# Fitting an antibody to a charged helical face of a Streptomyces restriction endonuclease

The target is a restriction endonuclease from Streptomyces, possibly one domain of it. The binder is an antibody Fv, a heavy and a light variable chain. Structures and outcomes here are computed, not measured: each shift in binding is read from how a structure prediction model scores that variant's interface. Numbering is sequential along each chain.

Target: MISGADPRETTLRTLQTLVHQELNGIDDLEARRSDELRQRMHLAHAVIEHSPSDSPTHDAATGARQASEEQLEEVGRLAAARRQALVRALYDLEVLLTSNERGS

Starting antibody: VH: QVQLVQSGAEVKKPGASVKVSCKASGYTFTSYAMHWVRQAPGQGLEWMGTIIPGNGNTNYAQKFQGRVSMTRDTSTSTVYMELSSLRYEDTAVYYCARDAGEYDEDSPVNIVTGLEYWGQGTLVTVSS VL: QSVLTQPASVSGSPGQSITISCTGTSSDGEKQYLLSWYQQHPGKAPKLMIYEVSLRPSGVSSRFSGSKSGNTASLTISGLQAEDEADYYCFSVFSITNTVFGGGTKLTVL

Backbone model:
Amino acid sequence: MISGADPRETTLRTLQTLVHQELNGIDDLEARRSDELRQRMHLAHAVIEHSPSDSPTHDAATGARQASEEQLEEVGRLAAARRQALVRALYDLEVLLTSNERGS
Amino acid sequence: QVQLVQSGAEVKKPGASVKVSCKASGYTFTSYAMHWVRQAPGQGLEWMGTIIPGNGNTNYAQKFQGRVSMTRDTSTSTVYMELSSLRYEDTAVYYCARDAGEYDEDSPVNIVTGLEYWGQGTLVTVSS
Amino acid sequence: QSVLTQPASVSGSPGQSITISCTGTSSDGEKQYLLSWYQQHPGKAPKLMIYEVSLRPSGVSSRFSGSKSGNTASLTISGLQAEDEADYYCFSVFSITNTVFGGGTKLTVL
């Protein structure tokens, strides 16, 4: 019953809330870090565009852009792995709540 | 190479059933979930459900509960989708699509990662 | 009931960047967390462009990127090209039994 305070159901629903909060935090962190890296790539591109192609400045900016591209890919991979693990936790909790409702 | 080859086009009358097959090759058949998606003419994509070939477990979209049955034959690496009590609005192209992520046997359910490989589609026409 | 809402159409000029939104709503308060994007040219099967919010499959141009904030996911196409003209669908999981496509967005390249 919704009005009845089943301690197990309350605990499971509290865990659901915490997992949802963590998932939202992953999205915010990924977006923020990705924006920082894209800004670095944009700045490096501007330096590349305005530098002689055989200059040390051009070479350094090219390296910086490549490093930022690699970091951007890593940010995405780490976020995806954490997101998948937390969604799995949500599915497990959903299964447990369904079994709890049937009196298992 | 991963390949999904579906059975040919079908014409059915209202009230009949249709069974579409999807033969998989180029990967370990039992390690990836298979999804069924349909598209009515001029319309968008509609997810119908998922089967996990390794254990036969299914999850169906609520709209199709009671009318759809998904099965598999591991000896032929083939999944099947059967839709019963056909109506005119069931006229559509039916696709099988393999999940991008390997099924985790330690989890009670499949996590949908993305629909990476698609069959060529099977047109099912419901006409009197 | 869970719905993914996309604009019916978007347009852009060659070389521009465009963004297609995908906003999730659910009567049960469920939220979209795992999301993918598909491109479909007329008469062809859909093609996976983005999975797990932001990852690109092998062979998909880096001009395509995905992101998510709150209940809204975005597909961004930079350096727009004529061949990008297609229908685009988001696809997401709200629960074990509640997985849906968005209504689709027709992208026109002017």
């Amino acid at each position: 019953m919704i009005s009845g305070a089943d301690p197990r159901e309350t605990t499971l629903r509290t865990l659901q809330t915490l997992v949802h909060q963590e998932l939202n935090g992953i999205d915010d962190l990924e977006a923020r870090r990705s924006d920082e890296l894209r800004q670095r790539m944009h700045l490096a591109h501007a330096v590349i565009e305005h530098s002689p192609s055989d200059s040390p400045t051009h070479d350094a900016a090219t390296g910086a852009r490549q490093a930022s591209e690699e970091q951007l890919e890593e940010v995405g991979r780490l976020a995806a792995a954490r997101r998948q693990a937390l969604v799995r936790a949500l599915y497990d909790l959903e299964v447990l709540l369904t079994s709890n409702e049937r009196g298992s | 190479q991963v390949q999904l080859v579906q059975s040919g086009a079908e014409v059915k009358k209202p009230g009949a059933s249709v069974k579409v097959s999807c033969k998989a090759s180029g990967y370990t058949f039992t390690s990836y979930a298979m999804h069924w998606v349909r598209q009515a003419p001029g319309q968008g994509l509609e997810w119908m459900g998922t089967i996990i070939p390794g254990n036969g477990n299914t999850n169906y979209a609520q709209k199709f509960q009671g009318r759809v049955s998904m099965t598999r034959d591991t000896s032929t690496s083939t999944v099947y989708m059967e839709l019963s009590s056909l109506r005119y609005e069931d006229t559509a192209v039916y696709y099988c699509a393999r999940d991008a992520g390997e099924y985790d046997e330690d989890s009670p359910v499949n996590i949908v990662t993305g629909l990476e490989y698609w069959g060529q589609g099977t047109l099912v026409t419901v006409s009197s | 009931q869970s719905v993914l809402t996309q604009p019916a159409s978007v347009s852009g000029s060659p070389g521009q960047s465009i963004t297609i939104s995908c906003t999730g709503t659910s009567s049960d308060g469920e939220k979209q967390y795992l999301l993918s994007w598909y491109q479909q040219h007329p008469g062809k099967a859909p093609k996976l462009m983005i999975y797990e919010v932001s990852l690109r499959p092998s062979g998909v141009s880096s001009r395509f990127s995905g992101s998510k904030s709150g209940n809204t996911a975005s597909l961004t196409i930079s350096g727009l090209q004529a061949e990008d003209e297609a229908d685009y669908y988001c696809f997401s999981v709200f629960s074990i039994t509640n997985t849906v496509f968005g209504g689709g967005t027709k992208l026109t390249v002017l």

The site is a helical surface of mixed character. Acids (D27, E30, D92, E94) and arginines (R77, R83, R88) surround greasier ground at L23, V87, L90 and Y91. A binder has to pair the charges while burying the nonpolar patches. At the start, heavy CDR-H3 works around R88 and Y91, and the light chain covers the rest: Y33 and L34 near H20 and V87, E52 to L55 from Q84 to E30 and A80, and K68 on D27.

## Light Q32→Y

If this antibody is edited by light Q32→Y, it is predicted to bind the target more strongly. Position 32 is in CDR-L1, and neither the old glutamine nor the new tyrosine holds a steady contact with the target. Two contacts even drop out elsewhere: heavy D104 against R88 and light L55 against R77. The contacts do not explain the gain. Y32 is carried forward in the parent sequence.

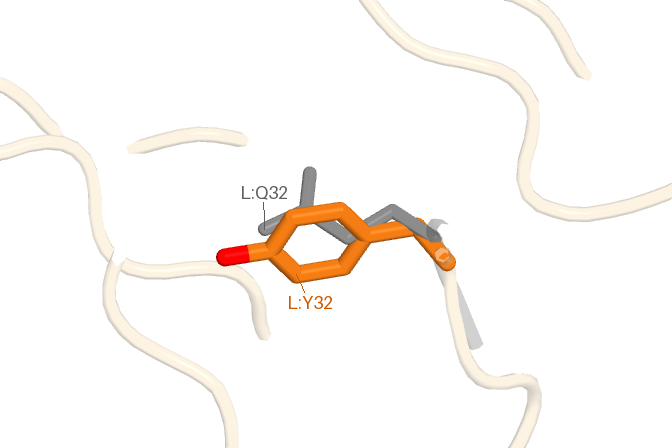
Light Q32→Y, old side chain gray and new one orange, with no target residue close enough to be drawn in blue. Dashes in these pictures mark polar contacts in a single prediction; some don't hold up in repeat predictions, and the text doesn't count them.

## Heavy V109→A, light Y33→N, light S54→N

The variant with heavy V109→A, light Y33→N and light S54→N is predicted to lose a great deal of affinity. In the parent sequence, V109 lies on Y91 and its backbone hydrogen-bonds to R88; Y33 hydrogen-bonds to H20 and covers L23, R83, V87 and L90; S54 hydrogen-bonds to E30. In the variant the model settles on no reliable placement for any of the three. Asparagine is smaller than tyrosine and has no aromatic ring, which may leave the greasy patch poorly covered, but the three mutations cannot be separated. The parent sequence stands.

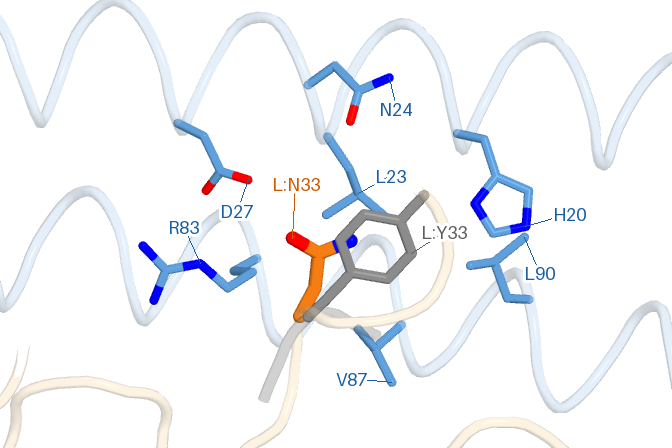
Light Y33→N, with target residues H20, L23, N24, D27, R83, V87 and L90.

## Heavy S107→W, light L34→F, light S54→G

What happens to predicted binding with heavy S107→W, light L34→F and light S54→G is that it goes down sharply. S107 trades its hydrogen bond to R88 for tryptophan's bulk against the same arginine, and heavy I111 loses its contacts with R88 and Y91. F34 still covers R83 and V87 and adds Q84. G54 has no side chain to hydrogen-bond with E30 and only grazes it. Lost polar contacts may contribute, though no single mutation can be blamed. None is kept.

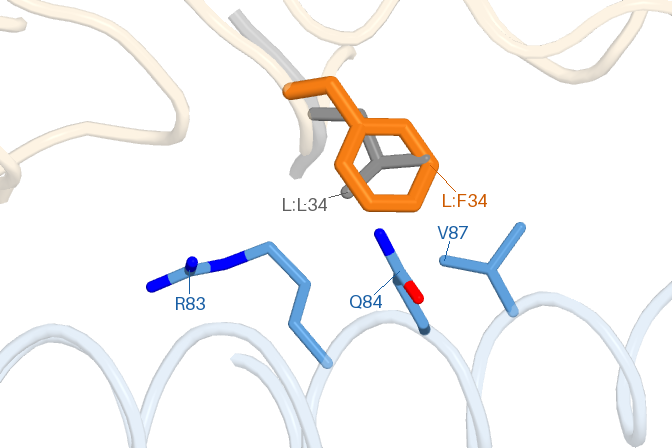
Light L34→F, with target residues R83, Q84 and V87.

## Light L34→I

If the antibody is edited by light L34→I alone, it is expected to bind about as strongly as before. The side chain keeps V87 but gives up R83, while the backbone of light I96 gains a hydrogen bond to E94. Leucine and isoleucine are similar in size and equally nonpolar, which probably accounts for the small effect. The parent sequence keeps L34 for now.

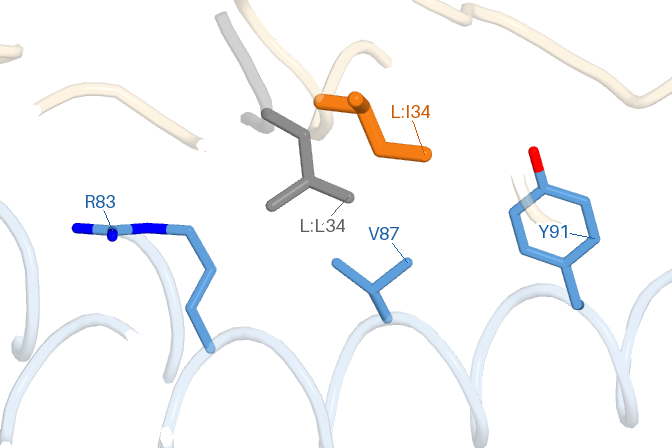
Light L34→I, with target residues R83, V87 and Y91.

## Light L55→H

The light L55→H variant is predicted to lose much of its affinity. L55, in CDR-L2, rests on G76 and A80, a shallow nonpolar spot on the target. H55 finds no steady contact there. The likely reason is polarity: histidine is a poorer match than leucine for a surface that offers mostly nonpolar contact. As the only mutation, it makes a clear case for this position. L55 stays.

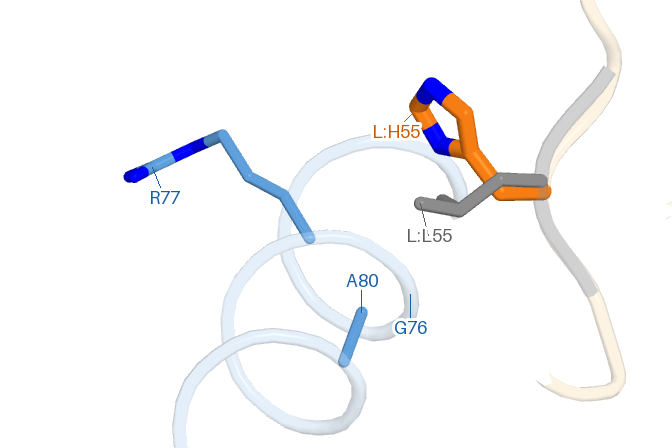
Light L55→H, with target residues G76, R77 and A80.

## Light S54→D

What happens to modelled binding with light S54→D is that it falls a long way. S54 hydrogen-bonds to the target's E30; D54 puts a second negative charge beside that acid. Repulsion between like charges is the natural inference. Nearby contacts weaken too: the E52 backbone bond to R83, L55 on G76 and K68 against D27 all go, although I96 gains a backbone hydrogen bond to E94. The parent sequence keeps S54.

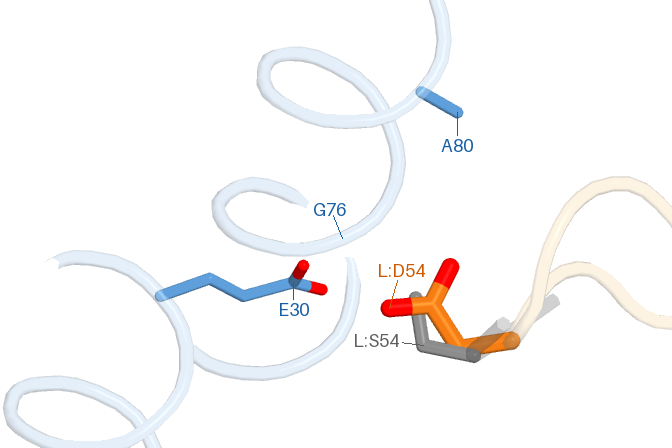
Light S54→D, with target residues E30, G76 and A80.

## Heavy D104→E, heavy V109→Q, light L55→I

If the antibody is edited by heavy D104→E, heavy V109→Q and light L55→I, it is predicted to bind about equally well. E104 keeps the salt bridge to R88, as its charge is unchanged. Q109 still lies on Y91 but loses the backbone hydrogen bond to R88. I55 covers G76 and A80 just as leucine does. The conserved charge and greasy character fit the flat result, though opposing effects could be cancelling. The parent sequence is unchanged.

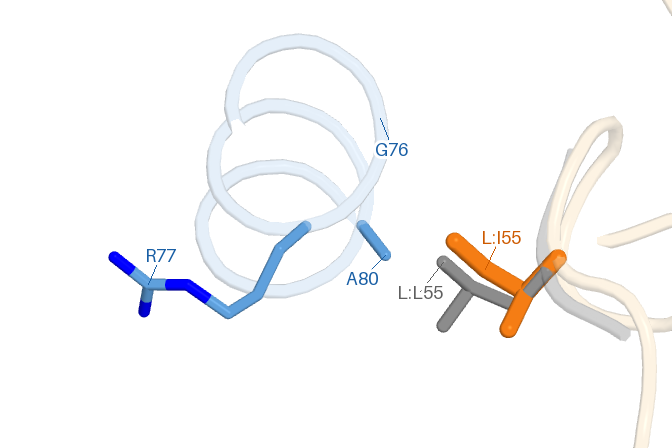
Light L55→I, with target residues G76, R77 and A80.

## Light V53→M

The light V53→M variant is predicted to lose affinity, a plain drop rather than a collapse. Both side chains rest on the target's R83. What disappears is next door, where the backbone of E52 no longer hydrogen-bonds to R83. Methionine is longer and more flexible than valine, so it may disturb its neighbor, but that is only an inference. V53 remains.

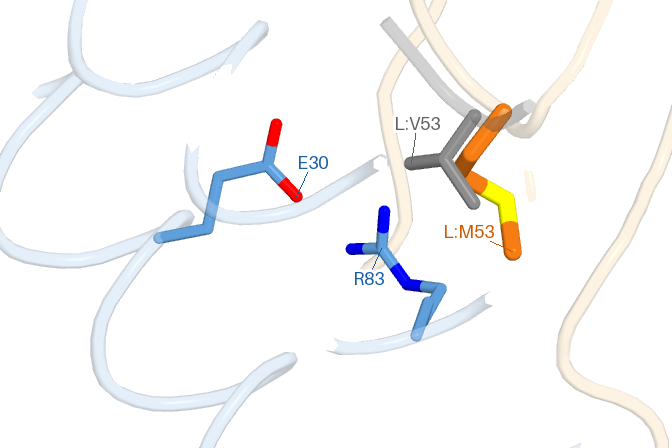
Light V53→M, with target residues E30 and R83.

## Heavy P108→V, light V53→G, light S54→Y

What happens to predicted binding with heavy P108→V, light V53→G and light S54→Y is that it drops steeply. P108 only skims D92 and V95 beforehand, whereas V53 covers R83 and S54 hydrogen-bonds to E30. The model finds no dependable position for any of the replacements. Glycine cannot supply valine's side-chain contact, and tyrosine is far bulkier than serine; either might matter, and the trial cannot say which. All three are dropped.

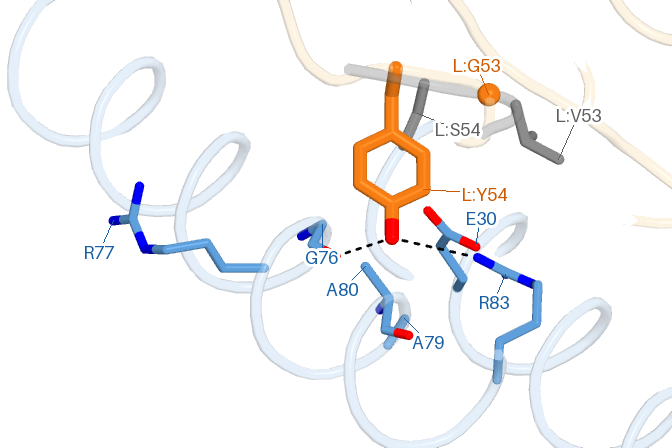
Light S54→Y and V53→G, with target residues E30, G76, R77, A79, A80 and R83.

## Light E52→F

If the antibody is edited by light E52→F, it is expected to bind roughly as strongly as its parent. E52 touches A80 and Q84, hydrogen-bonds to Q84, and bonds to R83 through its backbone. F52 loses both hydrogen bonds but still covers A80 and Q84. Nonpolar contact from the large ring may make up for the lost polar ones. With no gain, E52 stays.

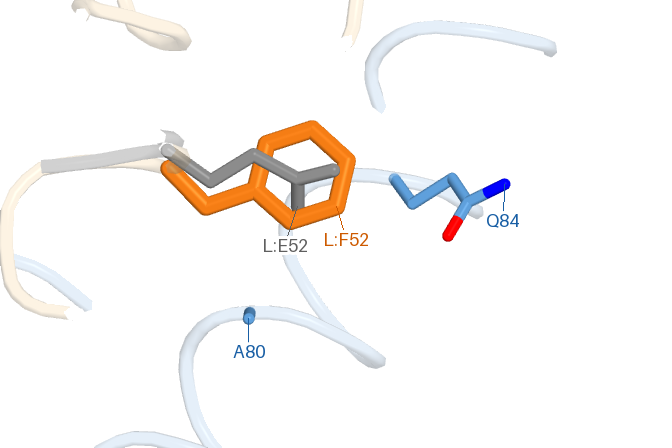
Light E52→F, with target residues A80 and Q84.

## Heavy I111→H

The heavy I111→H variant is predicted to lose affinity. I111, in CDR-H3, sits against R88 and Y91. H111 holds no steady contact with the target, and light I96 also comes away from Y91. Histidine is more polar than isoleucine, so it probably gains less from being buried beside Y91. The parent sequence keeps I111.

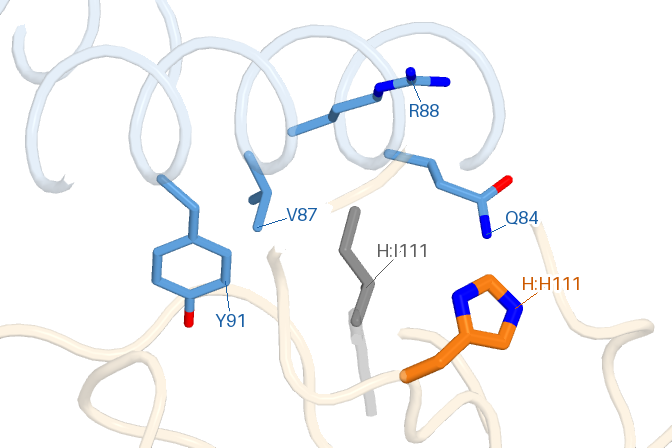
Heavy I111→H, with target residues Q84, V87, R88 and Y91.

## Heavy I111→V, light Y33→L, light L55→E

What happens to computed binding with heavy I111→V, light Y33→L and light L55→E is that it goes down. V111 keeps R88 and Y91 and adds V87. L33 retains V87 and L90 but loses the hydrogen bond to H20 and the contacts with L23 and R83. E55 hydrogen-bonds to the backbone of R77 and touches R77 and A80. New contacts from heavy V109 and light I96 do not rescue the design. Leucine cannot replace tyrosine's hydrogen bond, a possible but unproven cause. Nothing is carried forward.

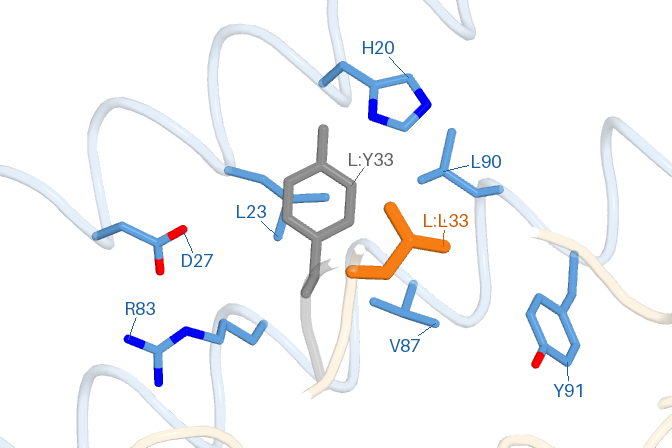
Light Y33→L, with target residues H20, L23, D27, R83, V87, L90 and Y91.

## Heavy S107→G, heavy N110→R, light L55→F

If the antibody is edited by heavy S107→G, heavy N110→R and light L55→F, it is predicted to bind far less strongly. G107 lacks the side chain that hydrogen-bonds to R88. R110, like N110, makes only marginal contact with Y91. F55 loses leucine's hold on G76 and A80; its ring may be too large for that spot, though the mutations remain tangled together. The parent sequence stands.

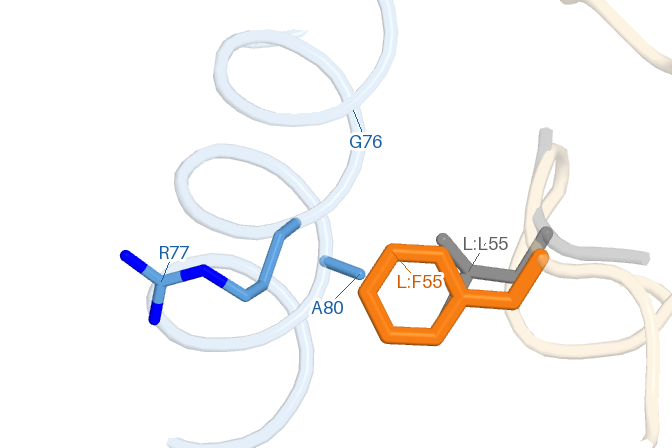
Light L55→F, with target residues G76, R77 and A80.

## Light E30→G, light L34→I, light S95→F

The variant with light E30→G, light L34→I and light S95→F is predicted to gain affinity. Position 30 has no steady target contact before or after. I34 covers Q84 and V87. F95 turns an idle CDR-L3 position into contact with L90 and Y91, where an aromatic, nonpolar side chain suits its surroundings. L34→I is neutral by itself in the earlier parent, but the gain still belongs to the set. All three join the parent sequence.

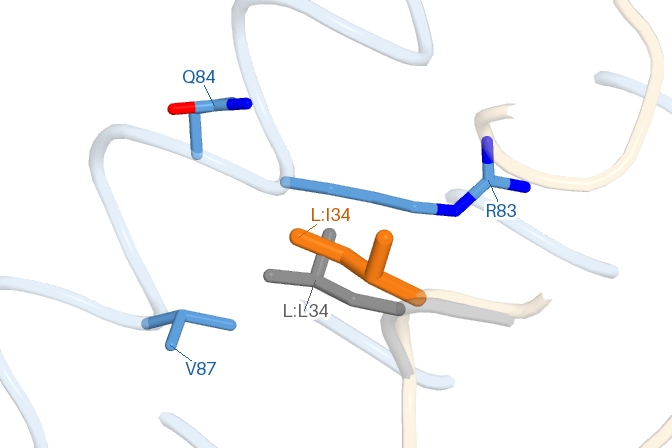
Light L34→I, with target residues R83, Q84 and V87.

## Heavy P108→R, light Y33→D, light F95→K

What happens to predicted binding with heavy P108→R, light Y33→D and light F95→K is that it goes down. R108 loses P108's contact with Y91. D33 keeps the hydrogen bond to H20 and touches L23 and V87. K95 leaves L90 and merely brushes Y91 and E94. New hydrogen bonds, from the E52 backbone to R83 and from light S69 to D28, do not compensate. Charged side chains are a poor match for nonpolar contacts, a plausible shared reason. The parent sequence is kept.

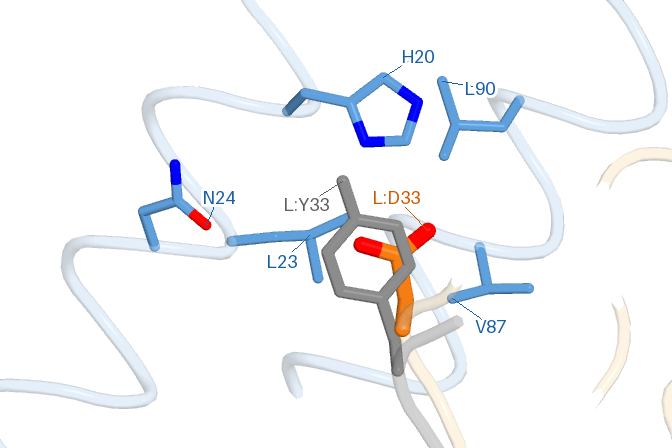
Light Y33→D, with target residues H20, L23, N24, V87 and L90.

## Light Y33→H, light E52→G, light V53→P

If the antibody is edited by light Y33→H, light E52→G and light V53→P, it is predicted to bind much less strongly. H33 still hydrogen-bonds to H20 and touches L23, but gives up V87 for R83. G52 loses the side-chain contacts with A80 and Q84, leaving a backbone bond to R83. P53 still rests on R83, and I96 leaves E94. Lost side-chain contact at position 52 may contribute, but cannot be isolated. All three are rejected.

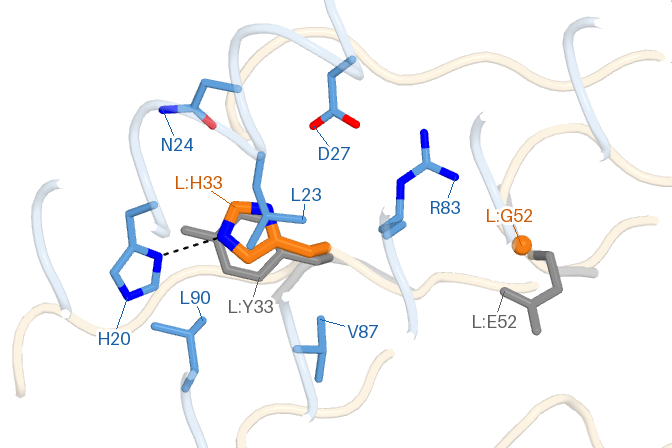
Light Y33→H and E52→G, with target residues H20, L23, N24, D27, R83, V87 and L90.

## Heavy G54→N, light I96→R, light T99→P

The variant with heavy G54→N, light I96→R and light T99→P is predicted to gain affinity. Positions 54 and 99 make no steady target contact in either version. R96 forms a salt bridge with E94 and a backbone hydrogen bond to Y91, and heavy D106, S107 and P108 gain contacts with R88. Opposite charge at E94 is a reasonable explanation, though the three mutations arrive together. All are carried forward.

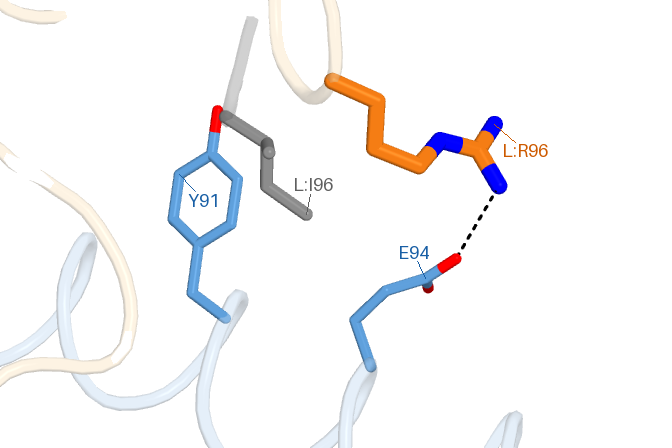
Light I96→R, with target residues Y91 and E94.

## The resulting antibody

This last variant is the best design overall, and its predicted binding is far stronger than the starting antibody's. It carries heavy N54 and light G30, Y32, I34, F95, R96 and P99.

Final antibody: VH: QVQLVQSGAEVKKPGASVKVSCKASGYTFTSYAMHWVRQAPGQGLEWMGTIIPNNGNTNYAQKFQGRVSMTRDTSTSTVYMELSSLRYEDTAVYYCARDAGEYDEDSPVNIVTGLEYWGQGTLVTVSS VL: QSVLTQPASVSGSPGQSITISCTGTSSDGGKYYILSWYQQHPGKAPKLMIYEVSLRPSGVSSRFSGSKSGNTASLTISGLQAEDEADYYCFSVFFRTNPVFGGGTKLTVL

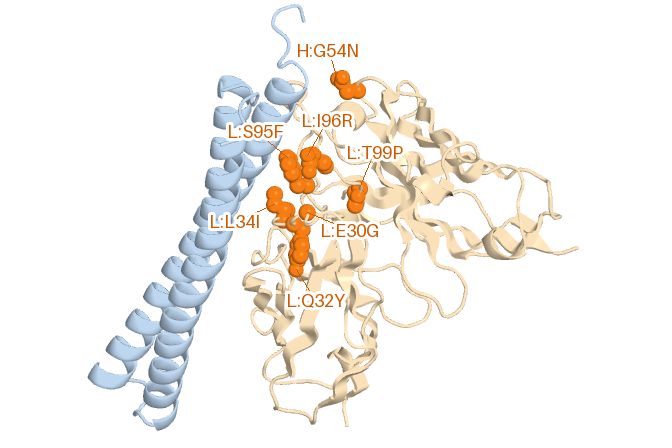
The whole final complex, target pale blue and antibody pale orange, with side chains that differ from the start as orange spheres.

## What this target wants from a binder

The predictions favor a light chain that matches the site patch by patch. Position 55 wants a compact nonpolar side chain against G76 and A80: histidine alone is costly, while isoleucine is tolerated in a combination. Position 54 wants a small, uncharged hydrogen-bonding partner for E30, and above all no acid. Valine is the best choice seen at 53. Tyrosine at 33 serves both H20 and the nonpolar patch; every replacement comes in a losing combination, so its own worth is likely but unproven. Positions 34 and 52 are more forgiving: isoleucine and phenylalanine, respectively, are neutral alone.

At the Y91 edge, the favored design has an aromatic at light 95 and a basic residue at light 96 facing E94, both supported only within groups. In CDR-H3, an acid at 104 pairs with R88, and a nonpolar residue at 111 is preferred to histidine. Serine at 107 and proline at 108 are sensible to keep, on combined evidence only. The things to avoid are acids near E30, polar side chains on nonpolar ground, and confidence that contacts explain everything: light Y32 helps in the predictions without touching the target.